# Editing a nanobody against a bacterial antibiotic biosynthesis monooxygenase

The target is a bacterial antibiotic biosynthesis monooxygenase.

Target sequence: MNPGIAAAQSEVTVVIDYRARPGNADACRRELTALAAIVVEREPDCHGIELLVDVDDPHRILLVERWSSRAAYFGPHLETPYLNDFRERAAGFVAGPPEIRCWASCDSFAPARPRPA

Starting nanobody, numbered sequentially along its chain: QVQLVESGGGLVQPGGSLRLSCAASGFTFSDNLFSWVRQAPGEGFEWVSSIMPDGETFDGDSAKGRFTTSRDDAKNTLYLQMSNLQPEDTGVYYCATGPPRLLLLIRPSWGQGTQVTVSS

Co-folded model of the target and the binder:
Amino acid sequence: MNPGIAAAQSEVTVVIDYRARPGNADACRRELTALAAIVVEREPDCHGIELLVDVDDPHRILLVERWSSRAAYFGPHLETPYLNDFRERAAGFVAGPPEIRCWASCDSFAPARPRPA
Amino acid sequence: QVQLVESGGGLVQPGGSLRLSCAASGFTFSDNLFSWVRQAPGEGFEWVSSIMPDGETFDGDSAKGRFTTSRDDAKNTLYLQMSNLQPEDTGVYYCATGPPRLLLLIRPSWGQGTQVTVSS
Repeated sequence: MNPGIAAAQSEVTVVIDYRARPGNADACRRELTALAAIVVEREPDCHGIELLVDVDDPHRILLVERWSSRAAYFGPHLETPYLNDFRERAAGFVAGPPEIRCWASCDSFAPARPRPA
Repeated sequence: QVQLVESGGGLVQPGGSLRLSCAASGFTFSDNLFSWVRQAPGEGFEWVSSIMPDGETFDGDSAKGRFTTSRDDAKNTLYLQMSNLQPEDTGVYYCATGPPRLLLLIRPSWGQGTQVTVSS
């Protein structure tokens, strides 16, 4: 762990890079969407999830998740029944283990006025 | 075949201590995340603690200040040192494991558990 970056108990962004099985991009996106909705609803330590699809490759799906800590993500989150439900189906639509990287938020920048919707 | 065998449980008085062990075989121990999970009678599972391949530990609220999780990669053994045990710590304690990336897609492997009973 880098001592100048977040400790295990500090807020983190967890970035997860999934690859859908050939022909299963829509199924993978739907399953990840359903799981993300449950996580945000039920886990107070999850502060939000952004689900992104690569504009040039619909089989590549990125989840950008904000969590209270690495402990919340790698601890109780991994033991939830709805993640177990997802796991039972995942071989049908995920091509292999996703990449996981944890990031600390250092700064954020926004325009002086709201962007148009 | 992945095997996890918990041991070290037993009956202790409130305020007492126990050291649980989880002996592992059938996989590369050093690549895996390990967790301690417990189940009180009639309750669901409660996450107690986890330890990453690099040795970093994460503690649940029930473990903070009282339980210490460690791993000995040379002996393929996970430990939970419990102190100041109280009746609410009674339950079956399981170890669970898998490589961190795989745990997004597959269930952890679980041991059969060891009983901890805290009672006068």

Every structure and binding outcome here comes from prediction, and none has been measured.

## Leu103→Gln/Leu104→Val/Ile106→Tyr

The starting nanobody is the first template. In its CDR3 loop, Leu103 rests on target Leu78, Leu104 meets target Ile16, Pro98 and Ile100, and the backbones of Leu103 and Ile106 hydrogen-bond to target Arg87. With Leu103→Gln/Leu104→Val/Ile106→Tyr, predicted affinity falls sharply. No reliable pose emerges, but a polar glutamine and a shorter valine plausibly weaken the nonpolar packing.

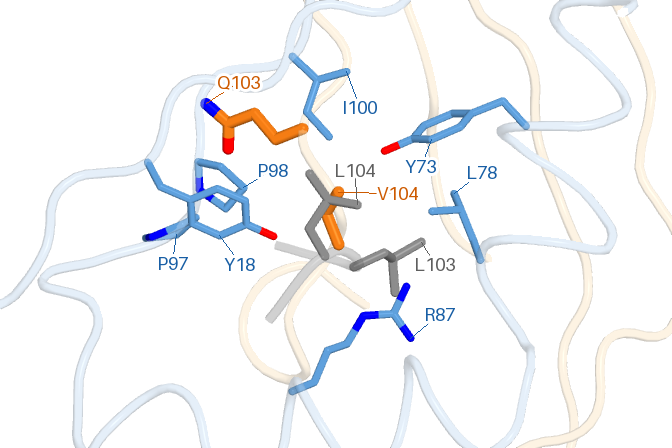
Leu104→Val and Leu103→Gln, with old side chains gray, new ones orange, and target residues, including Leu78, Pro98 and Ile100, blue. These views use one predicted model apiece and draw its polar contacts as dashes; the text follows the consensus of the predictions, so the two can differ.

## Arg101→Asn/Leu104→Tyr

Binder Arg101 hydrogen-bonds to the backbone of target Pro97 and Pro98 and pairs with target Glu99. Arg101→Asn/Leu104→Tyr, which also replaces the leucine against target Ile16, scores far below the template. Its placement is uncertain. Asparagine cannot keep a salt bridge, and tyrosine may suit the leucine's site poorly.

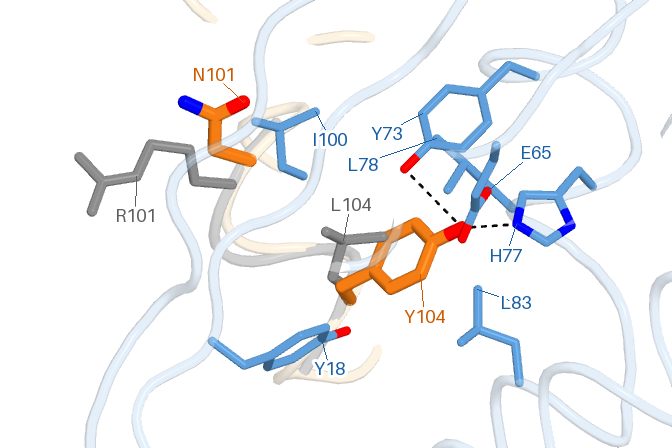
Leu104→Tyr and Arg101→Asn, with target Tyr18, Tyr73, His77 and Ile100.

## Leu102→Thr/Leu105→Tyr

Binder Leu102 lies against target Pro97, and binder Leu105 against target Val94 and Pro98. Leu102→Thr/Leu105→Tyr is computed to be strongly unfavorable. The new contacts are unresolved, though this nonpolar target loop may prefer leucines to hydroxyl-bearing side chains.

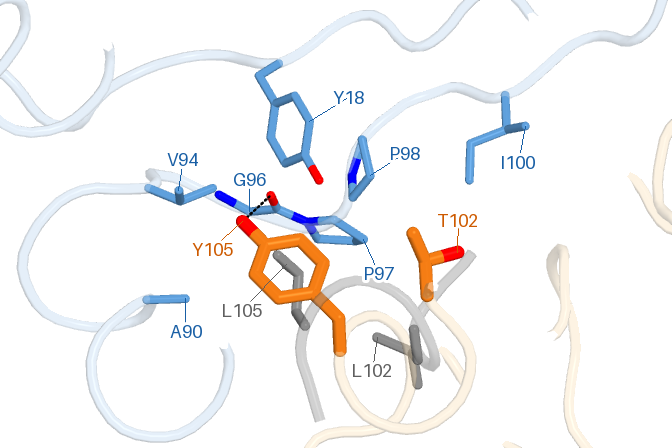
Leu105→Tyr and Leu102→Thr, with target Val94, Pro97 and Pro98.

## Leu104→Thr/Arg107→Met

Leu104→Thr/Arg107→Met changes the leucine beside target Ile100 and an arginine that touches target Asn84 and pairs with target Glu88. Predicted binding is greatly reduced, with no dependable pose. Losing both nonpolar surface and a complementary charge is a likely cause.

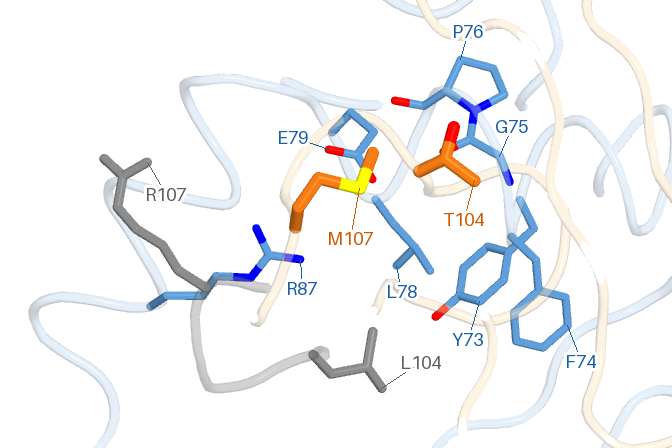
Leu104→Thr and Arg107→Met overlaid on the template's pose, with target Tyr73, Leu78 and Arg87.

## Phe58→Asp/Leu104→Ile

In CDR2, Phe58 contacts target Ala8, Arg70, Ala71 and Phe74, while CDR3's Leu104 reaches target Ile16 and Ile100. Predicted affinity decreases steeply with Phe58→Asp/Leu104→Ile. The complex is poorly defined; aspartate probably cannot replace the ring's broad surface, and isoleucine's different branching may add a cost.

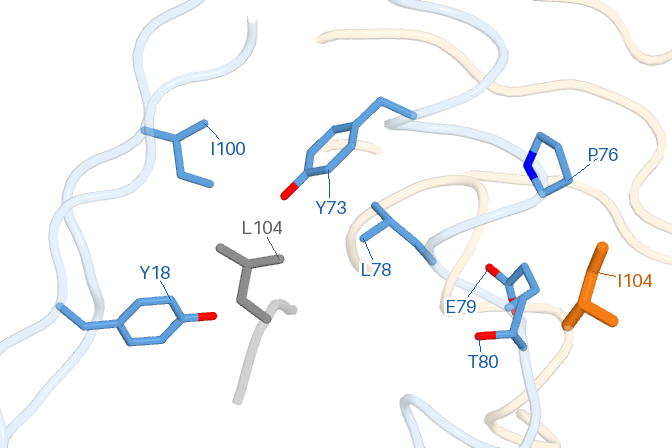
Leu104→Ile overlaid on the template's pose, with target Tyr18, Tyr73 and Ile100.

## Phe58→Leu/Leu102→Lys

Phe58→Leu/Leu102→Lys replaces the ring beside target Phe74 and the leucine on target Pro97. The design scores far below the template and finds no trustworthy pose. Either the smaller side chain or the new charge could be responsible.

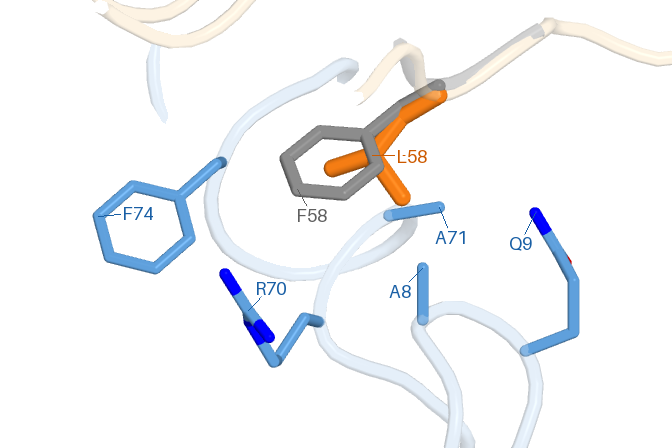
Phe58→Leu overlaid on the template's pose, with target Arg70, Ala71 and Phe74.

## Glu56→Trp/Leu103→Tyr

Binder Glu56 touches target Ala8 and forms a salt bridge with target Arg70, and binder Leu103 meets target Leu78. With Glu56→Trp/Leu103→Tyr, predicted affinity falls. Neither ring can be placed with confidence, but removing the charge pair may contribute.

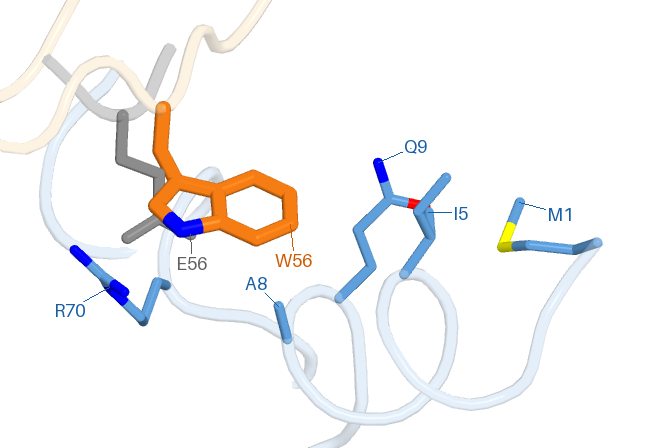
Glu56→Trp, with target Ile5, Ala8 and Arg70.

## Ser50→Met/Pro108→Thr

Binder Ser50 only grazes target Phe74 and Gly75, as binder Pro108 does target Glu79 and Arg87. Ser50→Met/Pro108→Thr is computed to be highly unfavorable, leaving the pose undetermined. Methionine may lack room, or the loop may miss proline's rigidity.

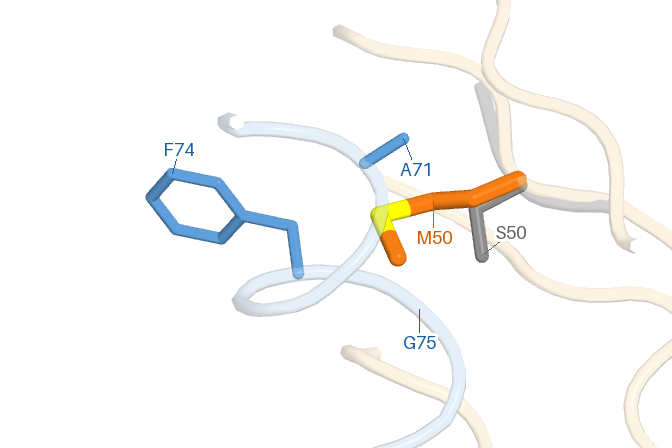
Ser50→Met overlaid on the template's pose, with target Ala71, Phe74 and Gly75.

## Ser50→Asp/Ile106→Thr

Ser50→Asp/Ile106→Thr alters the serine near target Phe74 and an isoleucine whose backbone bonds to target Arg87. Predicted affinity decreases markedly, and no clear arrangement results. Burying a carboxylate beside a nonpolar ring is one possible penalty.

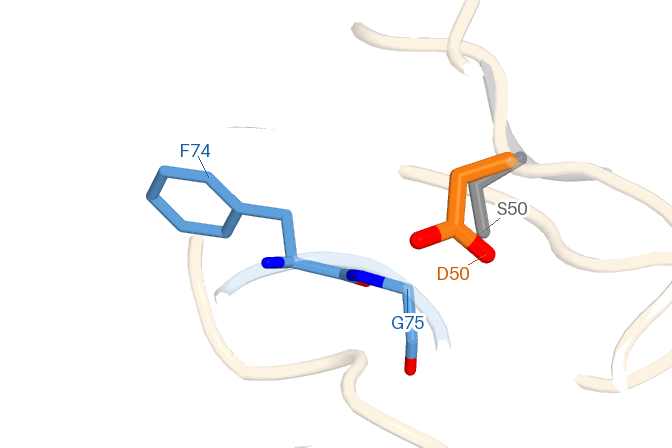
Ser50→Asp overlaid on the template's pose, with target Phe74 and Gly75.

## Thr57→Val/Gly98→Leu/Ile106→Glu

Binder Thr57 and Gly98 make no lasting target contact, while binder Ile106 meets target Arg87 through its backbone. With Thr57→Val/Gly98→Leu/Ile106→Glu, predicted affinity rises, and this design becomes the template.

Glu106 keeps the backbone bond, and the new Leu98 brushes target Arg87. Binder Leu103 gains packing against target Phe74 and Ile100, and binder Leu104 against target Leu83, while binder Arg101 loses its hydrogen bonds and salt bridge. The loop seems to settle into closer nonpolar contact, although no single edit can be credited.

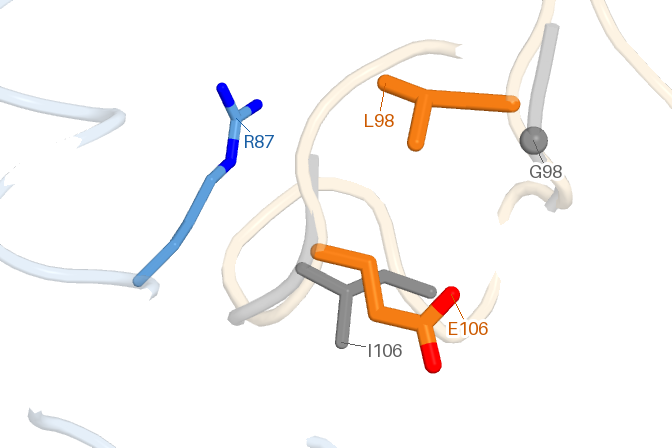
Ile106→Glu and Gly98→Leu, with target Arg87.

## Asn32→His/Asp54→Gly

Neither Asn32 in CDR1 nor Asp54 in CDR2 touches the target consistently. Asn32→His/Asp54→Gly scores above the template and is carried forward. The new residues also lack stable contacts, but binder Leu102 packs more steadily against target Pro97, its partner in the starting design. Any benefit is probably indirect, perhaps through loop shape.

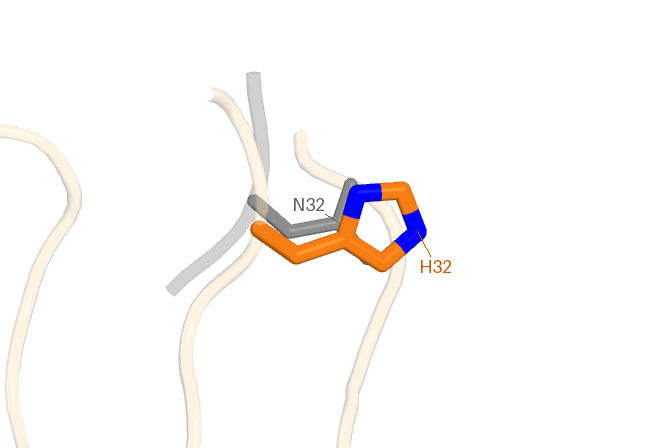
Asn32→His, with no target residue near enough to draw.

## Leu103→Phe/Leu104→Met

Binder Leu103 now lies against target Phe74 and Ile100, and binder Leu104 among target Ile16, Leu83, Pro98 and Ile100. Predicted binding is much reduced by Leu103→Phe/Leu104→Met. Phe103 adds target Leu78 and binder Leu105 adds target Gly96, but Met104 loses target Ile16. Both replacements are hydrophobic, which suggests that shape matters here too.

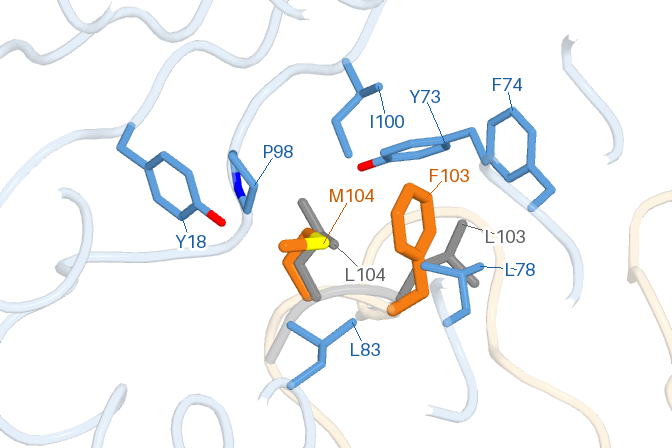
Leu104→Met and Leu103→Phe, with target Phe74, Leu78, Leu83 and Ile100.

## Phe58→Trp/Arg107→Pro

Binder Phe58 covers target Arg70, Ala71 and Phe74, and binder Arg107 still pairs with target Glu88. Phe58→Trp/Arg107→Pro is computed to be very unfavorable. Tryptophan keeps the same partners, but proline gives up the salt bridge and merely skims target Asn84 and Arg87. Binder Met52 also loses target Phe74. Either loss could underlie the result.

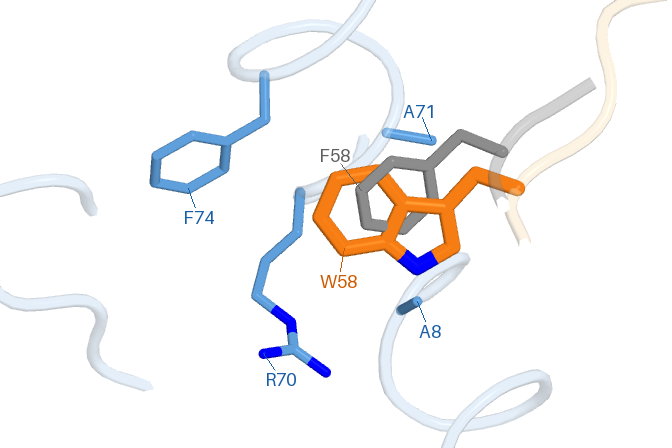
Phe58→Trp, with target Ala8, Arg70, Ala71 and Phe74.

## Pro99→Lys/Pro100→Met

Pro99→Lys/Pro100→Met replaces two CDR3 prolines that have no persistent target contact. Predicted affinity increases greatly, and both edits join the template. Neither new residue engages the target steadily, but binder Leu103 adds packing against target Leu78. Removing the prolines' backbone constraints may let the adjoining leucines seat better, though the contacts alone hardly explain so large a gain.

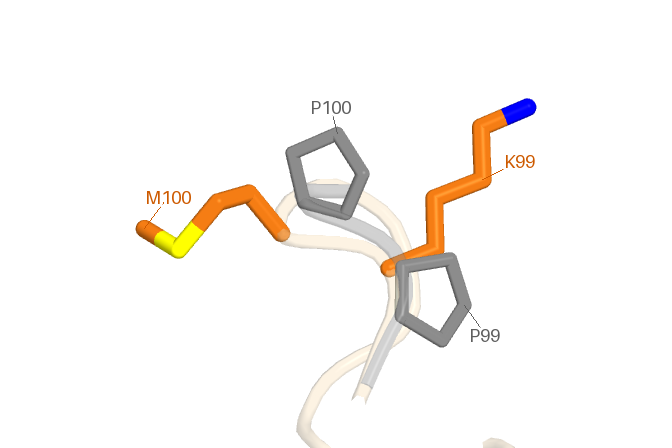
Pro100→Met and Pro99→Lys, with no target residue close enough to show.

## Phe58→Leu/Arg101→Tyr/Leu104→Ile

Phe58→Leu/Arg101→Tyr/Leu104→Ile changes residues whose target partners include Phe74, Pro97 and Ile16, respectively. The design scores far below the template. Leu58 and Tyr101 retain their predecessors' partners, while Ile104 trades target Ile16 for Tyr18. Binder Trp47 gains target Ala71, and binder Leu105 loses target Val94. Altered branching may shift the loop's fit, but the other edits could also cost.

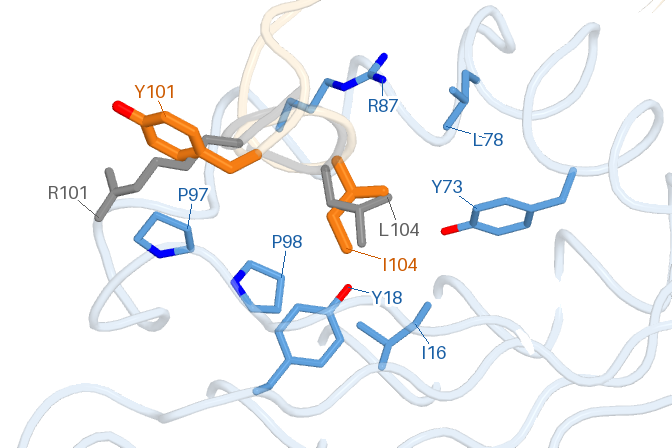
Leu104→Ile and Arg101→Tyr, with target Ile16, Tyr18 and Pro97.

## Phe58→Ile/Leu104→Tyr/Leu105→Pro

Binder Leu105 spans target Val94, Pro97 and Pro98. Phe58→Ile/Leu104→Tyr/Leu105→Pro replaces it along with the ring on target Phe74 and the leucine on target Ile16. Predicted affinity falls steeply, and no credible pose remains. Disturbing several packing residues while constraining the backbone is probably more than the interface tolerates.

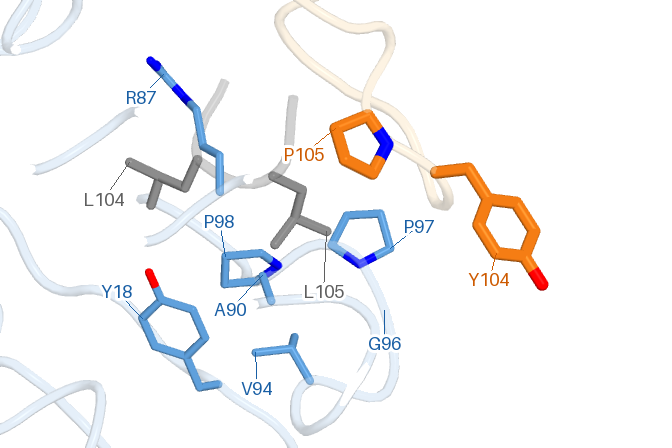
Leu104→Tyr and Leu105→Pro overlaid on the template's pose, with target Tyr18, Val94 and Pro98.

## Leu104→Tyr/Glu106→Arg/Pro108→Ser

In the binder, Leu104 occupies its nonpolar site, Glu106 bonds through its backbone to target Arg87, and Pro108 lightly touches target Leu78, Glu79, Asn84 and Arg87. With Leu104→Tyr/Glu106→Arg/Pro108→Ser, predicted binding is greatly reduced.

Yet Tyr104 keeps the leucine's partners, adds target Tyr18, Tyr73 and Phe86, and hydrogen-bonds to target Tyr73 and His77. Ser108 bonds to target Glu79 and Asn84, and Arg106 keeps the backbone bond, although binder Leu105 loses target Pro98. These contacts do not readily explain the outcome. Crowding by tyrosine or repulsion between Arg106 and target Arg87 might outweigh the gains.

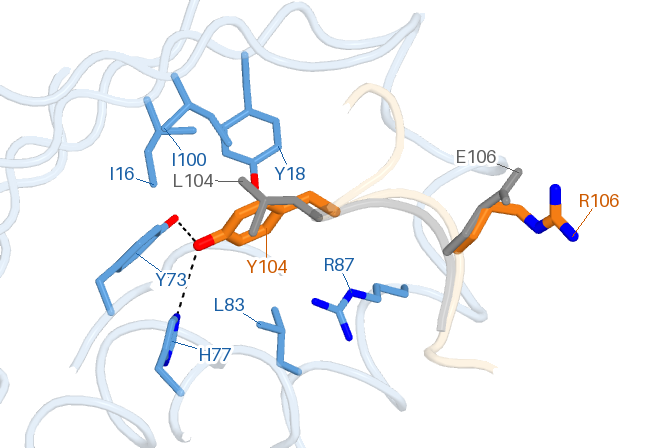
Leu104→Tyr and Glu106→Arg, with target Tyr18, Tyr73, His77 and Arg87.

## Asn32→His/Asp54→Gly/Thr57→Val/Gly98→Leu/Pro99→Lys/Pro100→Met/Ile106→Glu

The best design carries these seven edits. Its predicted binding is far better than that of the starting nanobody, and its interface is modelled with confidence.

Final sequence: QVQLVESGGGLVQPGGSLRLSCAASGFTFSDHLFSWVRQAPGEGFEWVSSIMPGGEVFDGDSAKGRFTTSRDDAKNTLYLQMSNLQPEDTGVYYCATLKMRLLLLERPSWGQGTQVTVSS

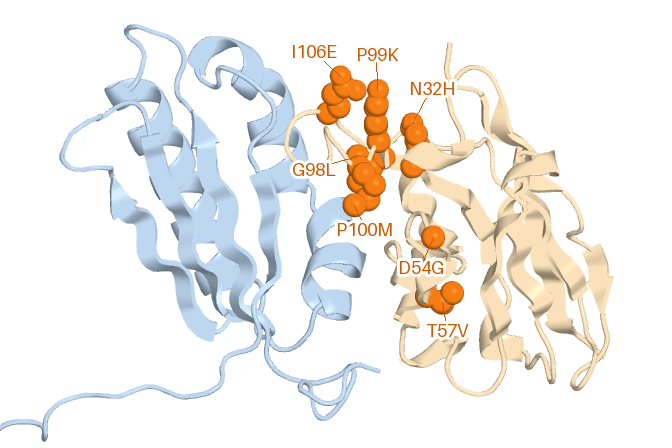
The final complex, with the target pale blue, the binder pale orange, and side chains that differ from the start as orange spheres.

## What the target wants from a binder

The predictions favor leucines at binder positions 102 to 105. Leu103 covers target Phe74, Leu78 and Ile100, Leu104 fits among target Ile16, Leu83, Pro98 and Ile100, and Leu102 and Leu105 line the target loop around Pro97. A second patch sets binder Phe58, Leu33, Met52 and Trp47 around target Phe74 and its neighbors.

Among polar contacts, they favor an acid at binder 56 for target Arg70, an arginine at binder 107 for target Glu88, and backbone bonds from binder 103 and 106 to target Arg87.

They disfavor designs that replace the binder's core leucines or Phe58, even conservatively, that remove Glu56 or Arg107, or that enlarge Ser50. These edits always come in combination, so their separate costs are uncertain. Extra contacts alone are no guarantee of improvement. The predicted gains come from keeping the main packing side chains and editing the residues around them, which probably helps present them to the target.